The target is a bacterial Gfo/Idh/MocA family oxidoreductase.

Target sequence: MGAHGLRVGVQGPQGRRIRQVHGHGVQGPRGPGGEPAKVGRIPQTVHVGGDMSVRIGFVGVGGIAKSHLMRLSGMEDVELVAFCDIDEERAKWAVSQYGGRAYTDHRRMYDEEEIDAVFICLPPFAHTDQELLAAERGTAIFVEKPVGLSLERAREVASAIKEKGVISSVGYHWRYMGASEGAKEFLKGKDVGFALGYWIGGMPGVWWWRRKEKSGGQVVEQTTHIFDLARYLLGEVAEVRAIARTGLMRDVPNYDVYDVTLVQLAFQSGAVAEIASACITRAGGRVGLEVYGRDWAVKISPDRLEICEPGRTEIREGGGLDEDRVFVQAVRSGDPSGIRSSYEDALRTLELTLAAERSVTEGKPIKLKEG

Starting minibinder sequence: SPARARRLARAIQNLADYAIEEEGGDFEERLKEIQARTEAAGRDLEALQRVAEDLIRIFRRNFQQFTRDVRVLESLL

The two are predicted to dock like this:
Amino acid sequence: MGAHGLRVGVQGPQGRRIRQVHGHGVQGPRGPGGEPAKVGRIPQTVHVGGDMSVRIGFVGVGGIAKSHLMRLSGMEDVELVAFCDIDEERAKWAVSQYGGRAYTDHRRMYDEEEIDAVFICLPPFAHTDQELLAAERGTAIFVEKPVGLSLERAREVASAIKEKGVISSVGYHWRYMGASEGAKEFLKGKDVGFALGYWIGGMPGVWWWRRKEKSGGQVVEQTTHIFDLARYLLGEVAEVRAIARTGLMRDVPNYDVYDVTLVQLAFQSGAVAEIASACITRAGGRVGLEVYGRDWAVKISPDRLEICEPGRTEIREGGGLDEDRVFVQAVRSGDPSGIRSSYEDALRTLELTLAAERSVTEGKPIKLKEG
Amino acid sequence: SPARARRLARAIQNLADYAIEEEGGDFEERLKEIQARTEAAGRDLEALQRVAEDLIRIFRRNFQQFTRDVRVLESLL
């Protein structure tokens, strides 16, 4: 029923991380007199290794950011210090809840704040230079999926992260679910025949989702979790084929995404899959991934795993890890080995989902390159 | 404890806001009612726990993509 150490306010006196000074105006630890705002909080002028609180700033404080804030604000080793949103009222709201300082310009936040990590929670279309500038400053990066809509920009970000050696994590949280962990363990050494994946439900209500130029469409924005989980469990994809339908949502204003998309995958291993996306129904929906081989199946849905063998079905529920906890621990320790979705890895999921969209528009299979 | 009640109230308000933005429409009135009950409960932890349990029920029946947020609510109970 919850993490003991984080709920009881346990403080870790051991230091493992020393704040690094960069040549771009970032200064080392500062005395209380050097900070213009928030003087009077508990002094944070001495930083000694990994028992220091991780200082976190946010870029984007709408929607999904509130989910992260709920988890992060309960962590005793996290300090929420800055909130940036182009909507000043959202940034001020976050400050009223969590303290810290409000910004409308992420460049100012990066220049004025000493943050160990930034959470970037933006709609897909809104990614510009937020990740690049954070990487340039050596700031660890948590970014929500999808990492953007431009492969060119995302590749540039991935290169900067790699060059600077910064820790990165992307919001593919299905990789951390107990169901996904159990499936991955069961699949060790198994010869996978095929998989069936789904995201079948109603259309999300946020204004930008129904616009392809804003969201990238359901495959890119929503079903991407299932494509990502398929890569996590089955390995890399060699070829993508997709077909789609429109015409069922004509009464929805400002709508230009596909109603239904069926995507076929050929994995480098020889396994194949079909993943269905539909945003047309609030009735009878399903979300998950099923994997089949000789006389076995594993079926993954939110918080549930079925392991099926002849005459026997085992069901597991719950478990897993919190992606935010894993990321914070990685930043504290300097060891990213617990992160299951780095920016570089997540870029390959973006390549896959955009290839599926491209297959629909070009009417042919798309081969995926490893390099 | 007062800190626990504040965290729970904040979690309820934030997750209801998030769900309104994501789903809108059919559930907005119910989710706004959850928010109003949260505000009315103030720091009454038992009242907040009942509101959280109702929100968890709404999520489990209607919004499967919120599973990890349900876990956080459960951890605060």

All structures and binding outcomes here are computed predictions, not experimental measurements.

Trial 1 makes the swap p.Glu23Lys in helix 1 of the binder and ranks level with the starting design, which stays the parent (the best design so far). Glu23 only grazes target Gly205 and Arg282, and Lys23, in a shifted pose, grazes target Met203 and Gly205. Such marginal contact may be why reversing the charge matters little.

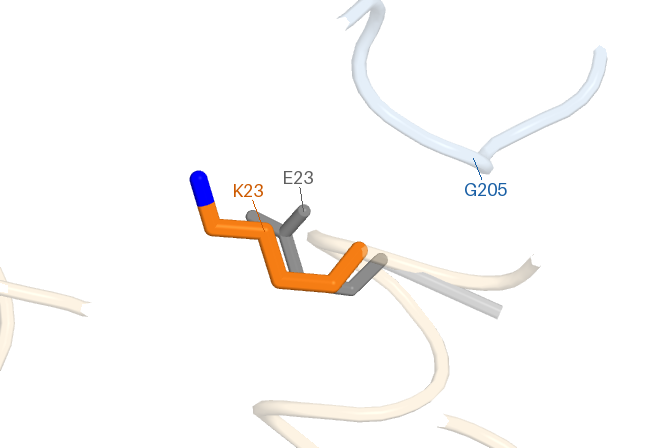
The p.Glu23Lys swap beside target Gly205, with the old side chain in gray, the new one in orange and the target in blue. Dashes in these pictures mark polar contacts in a single prediction; the discussion ignores those that don't recur across predictions.

Trial 2, p.Arg61Ile in helix 3, leaves the ranking essentially unchanged, and the parent stays. The pose moves, but neither side chain holds a lasting contact with the target, which probably explains the indifference.

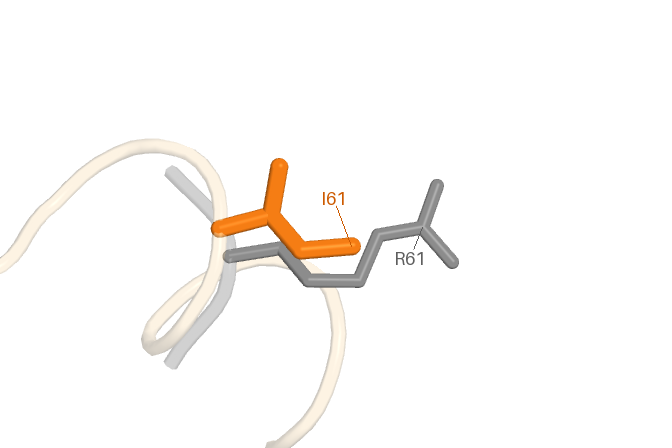
The p.Arg61Ile swap, with no target residue near enough to draw.

Trial 3, p.Thr67Tyr in helix 4, ranks far higher and becomes the parent. Thr67 rests against target Asp303. Tyr67 keeps that contact, reaches target His173 and Met177, and hydrogen bonds to His173. The large ring and its hydroxyl appear to engage a surface that threonine cannot reach. The gain comes even though the binder repositions, parting its Ala11 and Val72 from target Met70 and breaking the hydrogen bond from its Asn14 to target Tyr98.

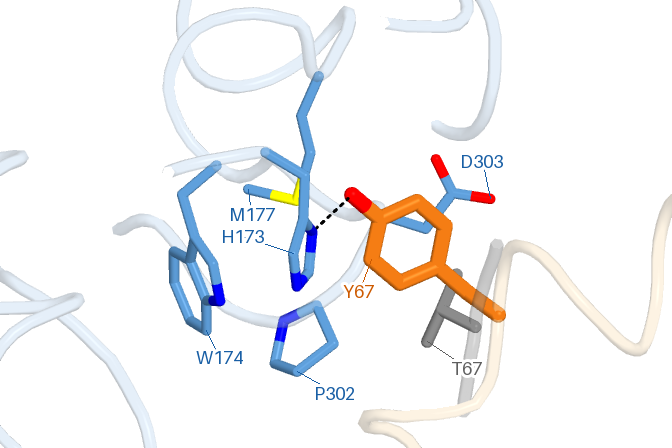
The p.Thr67Tyr swap among target His173, Trp174, Met177, Pro302 and Asp303.

Trial 4 introduces p.Asn14Asp in helix 1; predicted binding is much the same and the swap is not kept. Both side chains lie against target Trp93, but aspartate lacks the hydrogen bond to target Gln97. The pose shifts and binder Ala11 and Val72 return to target Met70, possibly offsetting that loss.

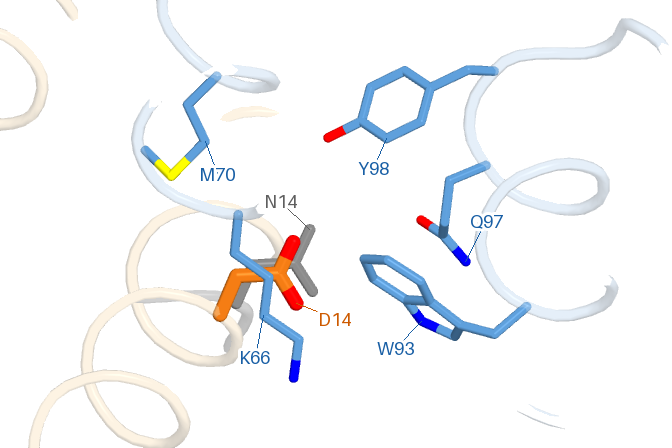
The p.Asn14Asp swap with target Lys66, Met70, Trp93, Gln97 and Tyr98.

Trial 5, p.Tyr67Val, gives a poorer predicted binder, so tyrosine stays. In an altered pose, valine touches target Pro302 and Asp303 but gives up His173 and Met177. Together with the threonine result, this suggests that a short, branched side chain lacks the reach needed here, whether polar or hydrophobic.

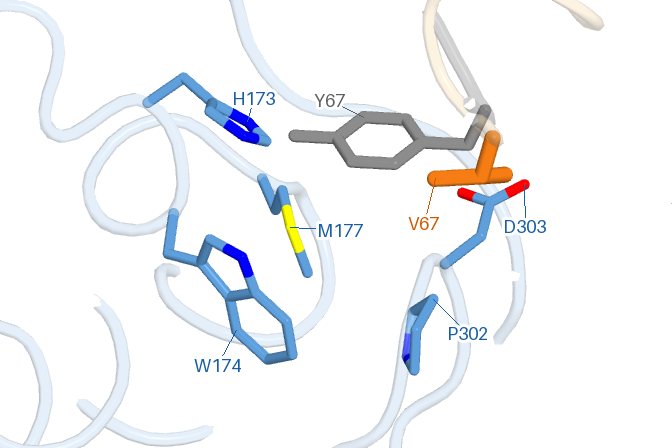
The p.Tyr67Val swap near target His173, Met177, Pro302 and Asp303.

In trial 6, with p.Asp69Glu in helix 4, the modelled interface improves, and the swap joins Tyr67 in the parent. Asp69 hydrogen bonds to target Ser67 and forms a salt bridge with target Arg71. Glu69 loses the bridge but keeps the hydrogen bond and also packs against Ser67. Binder Leu15 now meets that serine too, and binder Asn14 regains its bond to target Tyr98. The extra methylene may let both helices settle more comfortably.

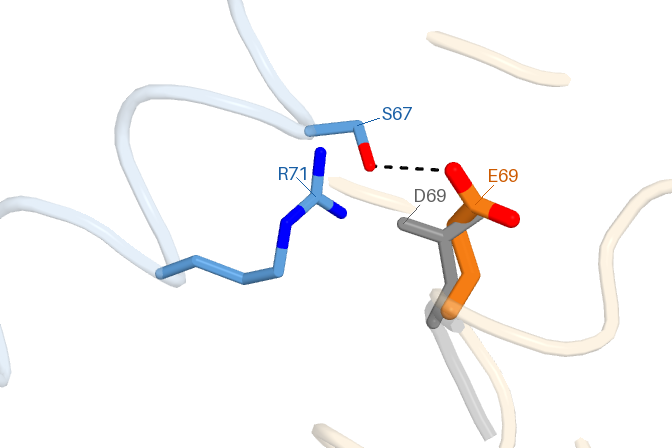
The p.Asp69Glu swap beside target Ser67 and Arg71.

Trial 7, p.Ala11Leu in helix 1, is predicted to destabilize the complex and is dropped. Alanine only brushes target Met70, whereas leucine packs against it. However, binder Arg10, Leu15 and Asp17 lose their packing with target Met70, Ser67 and Lys66, respectively. The added bulk seems to disturb the rest of the helix face.

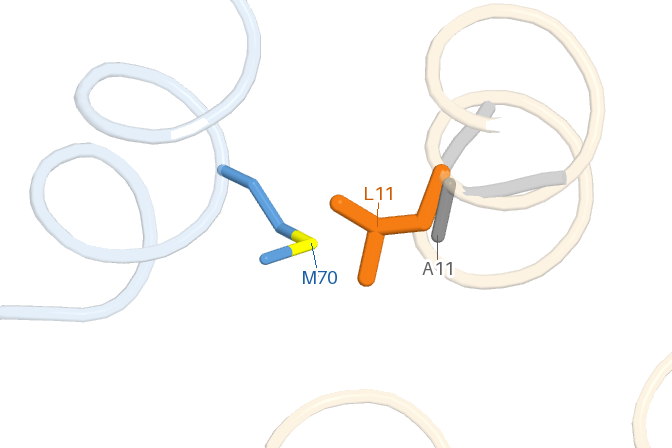
The p.Ala11Leu swap next to target Met70.

Trial 8, p.Glu21Ser in helix 1, ranks alongside the parent and does not replace it. Glutamate hydrogen bonds to the backbone of target Gly63 and pairs with target Lys66. With serine, the pose changes and these give way to a backbone hydrogen bond with target Val206. Gains elsewhere, including a salt bridge from binder Glu69 to target Arg71, may balance the losses.

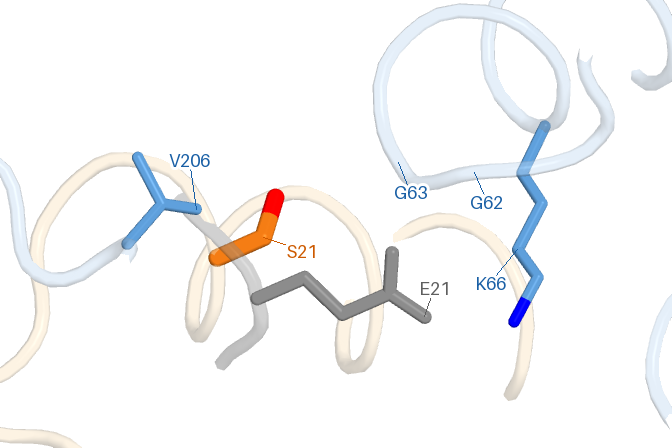
The p.Glu21Ser swap with target Gly62, Gly63, Lys66 and Val206.

In trial 9, p.Arg10Gly in helix 1, the modelled interface deteriorates and the parent is retained. Arg10 lies against target Met70 and Tyr98 and hydrogen bonds to both the backbone and side chain of target Gln97. Glycine keeps none of this, and binder Asn14, Leu15 and Asp17 also shed contacts as the pose moves. Glycine's low helix propensity may add to the cost.

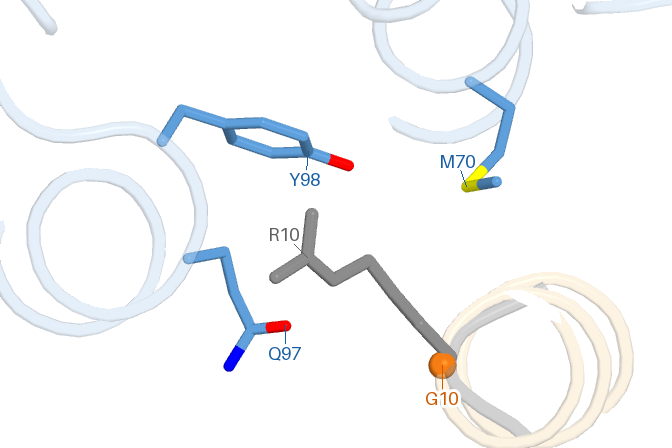
The p.Arg10Gly swap near target Met70, Gln97 and Tyr98.

Trial 10, p.Ala11Met, ranks lower, so alanine stays. Like leucine, methionine turns a glancing contact with target Met70 into full packing, while binder Arg10 leaves that residue and binder Leu15 leaves target Ser67. The salt bridge from binder Asp17 to target Lys66 also goes. That branched and flexible side chains behave alike points to size as the problem.

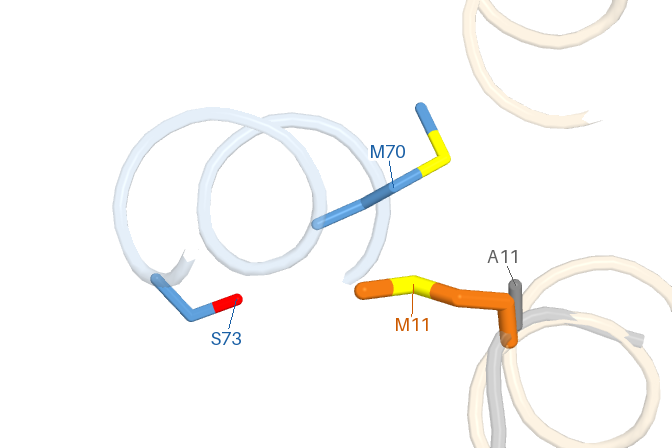
The p.Ala11Met swap beside target Met70 and Ser73.

Trial 11, p.Glu23Pro, yields a poorer predicted binder and is not carried forward. In the current parent, Glu23 forms a salt bridge with target Arg282, whereas proline offers that residue only a backbone hydrogen bond. Since lysine is tolerated in an earlier parent, proline's constraint on the helical backbone may matter as much as the lost charge.

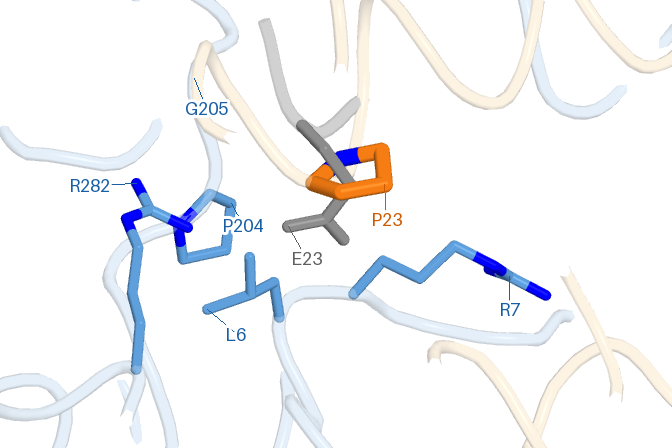
The p.Glu23Pro swap near target Pro204, Gly205 and Arg282.

Trial 12, p.Arg68Val in helix 4, makes no clear difference to the ranking, and the parent stands. In a shifted pose, valine still packs against target Arg71 and His173, but loses arginine's hydrogen bond to His173 and salt bridge to target Glu323. It also removes a positive charge close to target Arg71, so relief from repulsion may cancel the lost bonds.

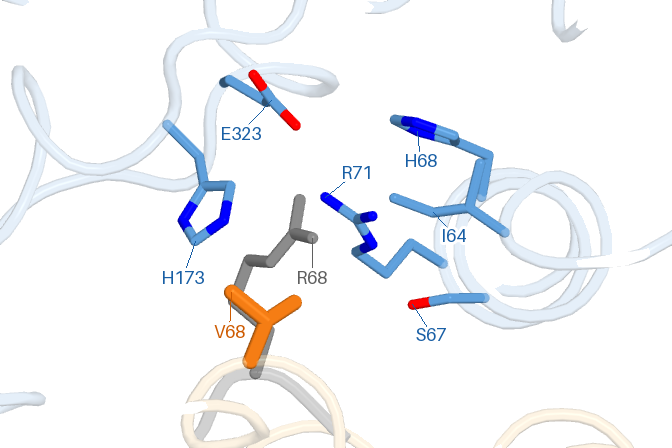
The p.Arg68Val swap among target Ser67, Arg71, His173 and Glu323.

Trial 13, p.Glu22Arg in helix 1, is predicted to stabilize the complex and becomes the parent. Glu22 holds target Gly205 and Val206 through backbone hydrogen bonds. Arginine preserves these, packs against target Pro204 and forms a salt bridge with target Glu221, while binder Glu21 gains one with target Arg90. A long, positive side chain appears to suit this spot because it can reach an acidic partner.

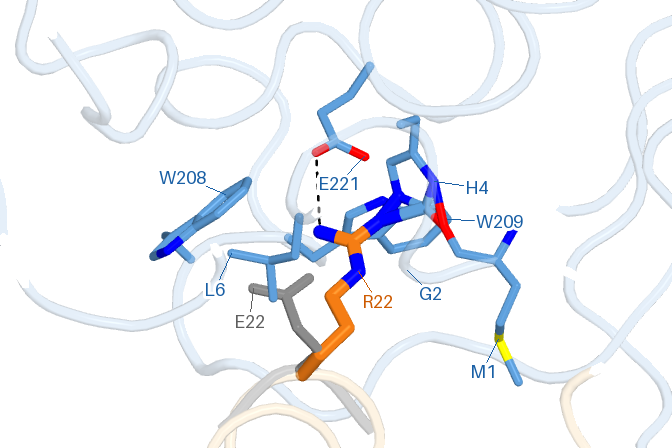
The p.Glu22Arg swap with target Trp208, Trp209 and Glu221.

The best design carries p.Glu22Arg, p.Thr67Tyr and p.Asp69Glu. It ranks far higher than the start, and its interface is predicted with confidence.

Final sequence: SPARARRLARAIQNLADYAIEREGGDFEERLKEIQARTEAAGRDLEALQRVAEDLIRIFRRNFQQFYREVRVLESLL

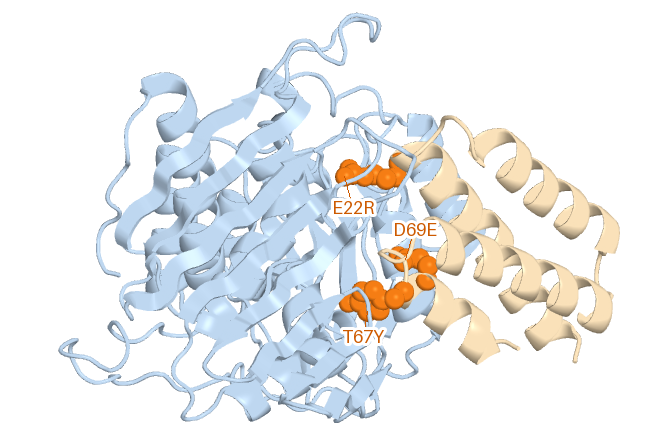
The final complex, with the target in pale blue, the binder in pale orange and the side chains changed from the start as orange spheres.

The predictions favor a binder that engages this target mainly through helices 1 and 4. On helix 4, the clearest preference is for tyrosine at position 67, long enough to reach target His173 and Met177 and able to hydrogen bond. Glutamate is favored over aspartate at 69, against target Ser67. On helix 1, the predictions favor arginine at 10 for target Met70, Gln97 and Tyr98, a small residue such as alanine at 11, and arginine at 22 for target Pro204 and Glu221.

Binder positions 14, 21 and 68 also contact the target, but each tolerates the one alternative tried. The models disfavor a short side chain at 67, glycine at 10, proline at 23 and hydrophobic bulk at 11, where closer packing against target Met70 comes with the loss of neighboring contacts.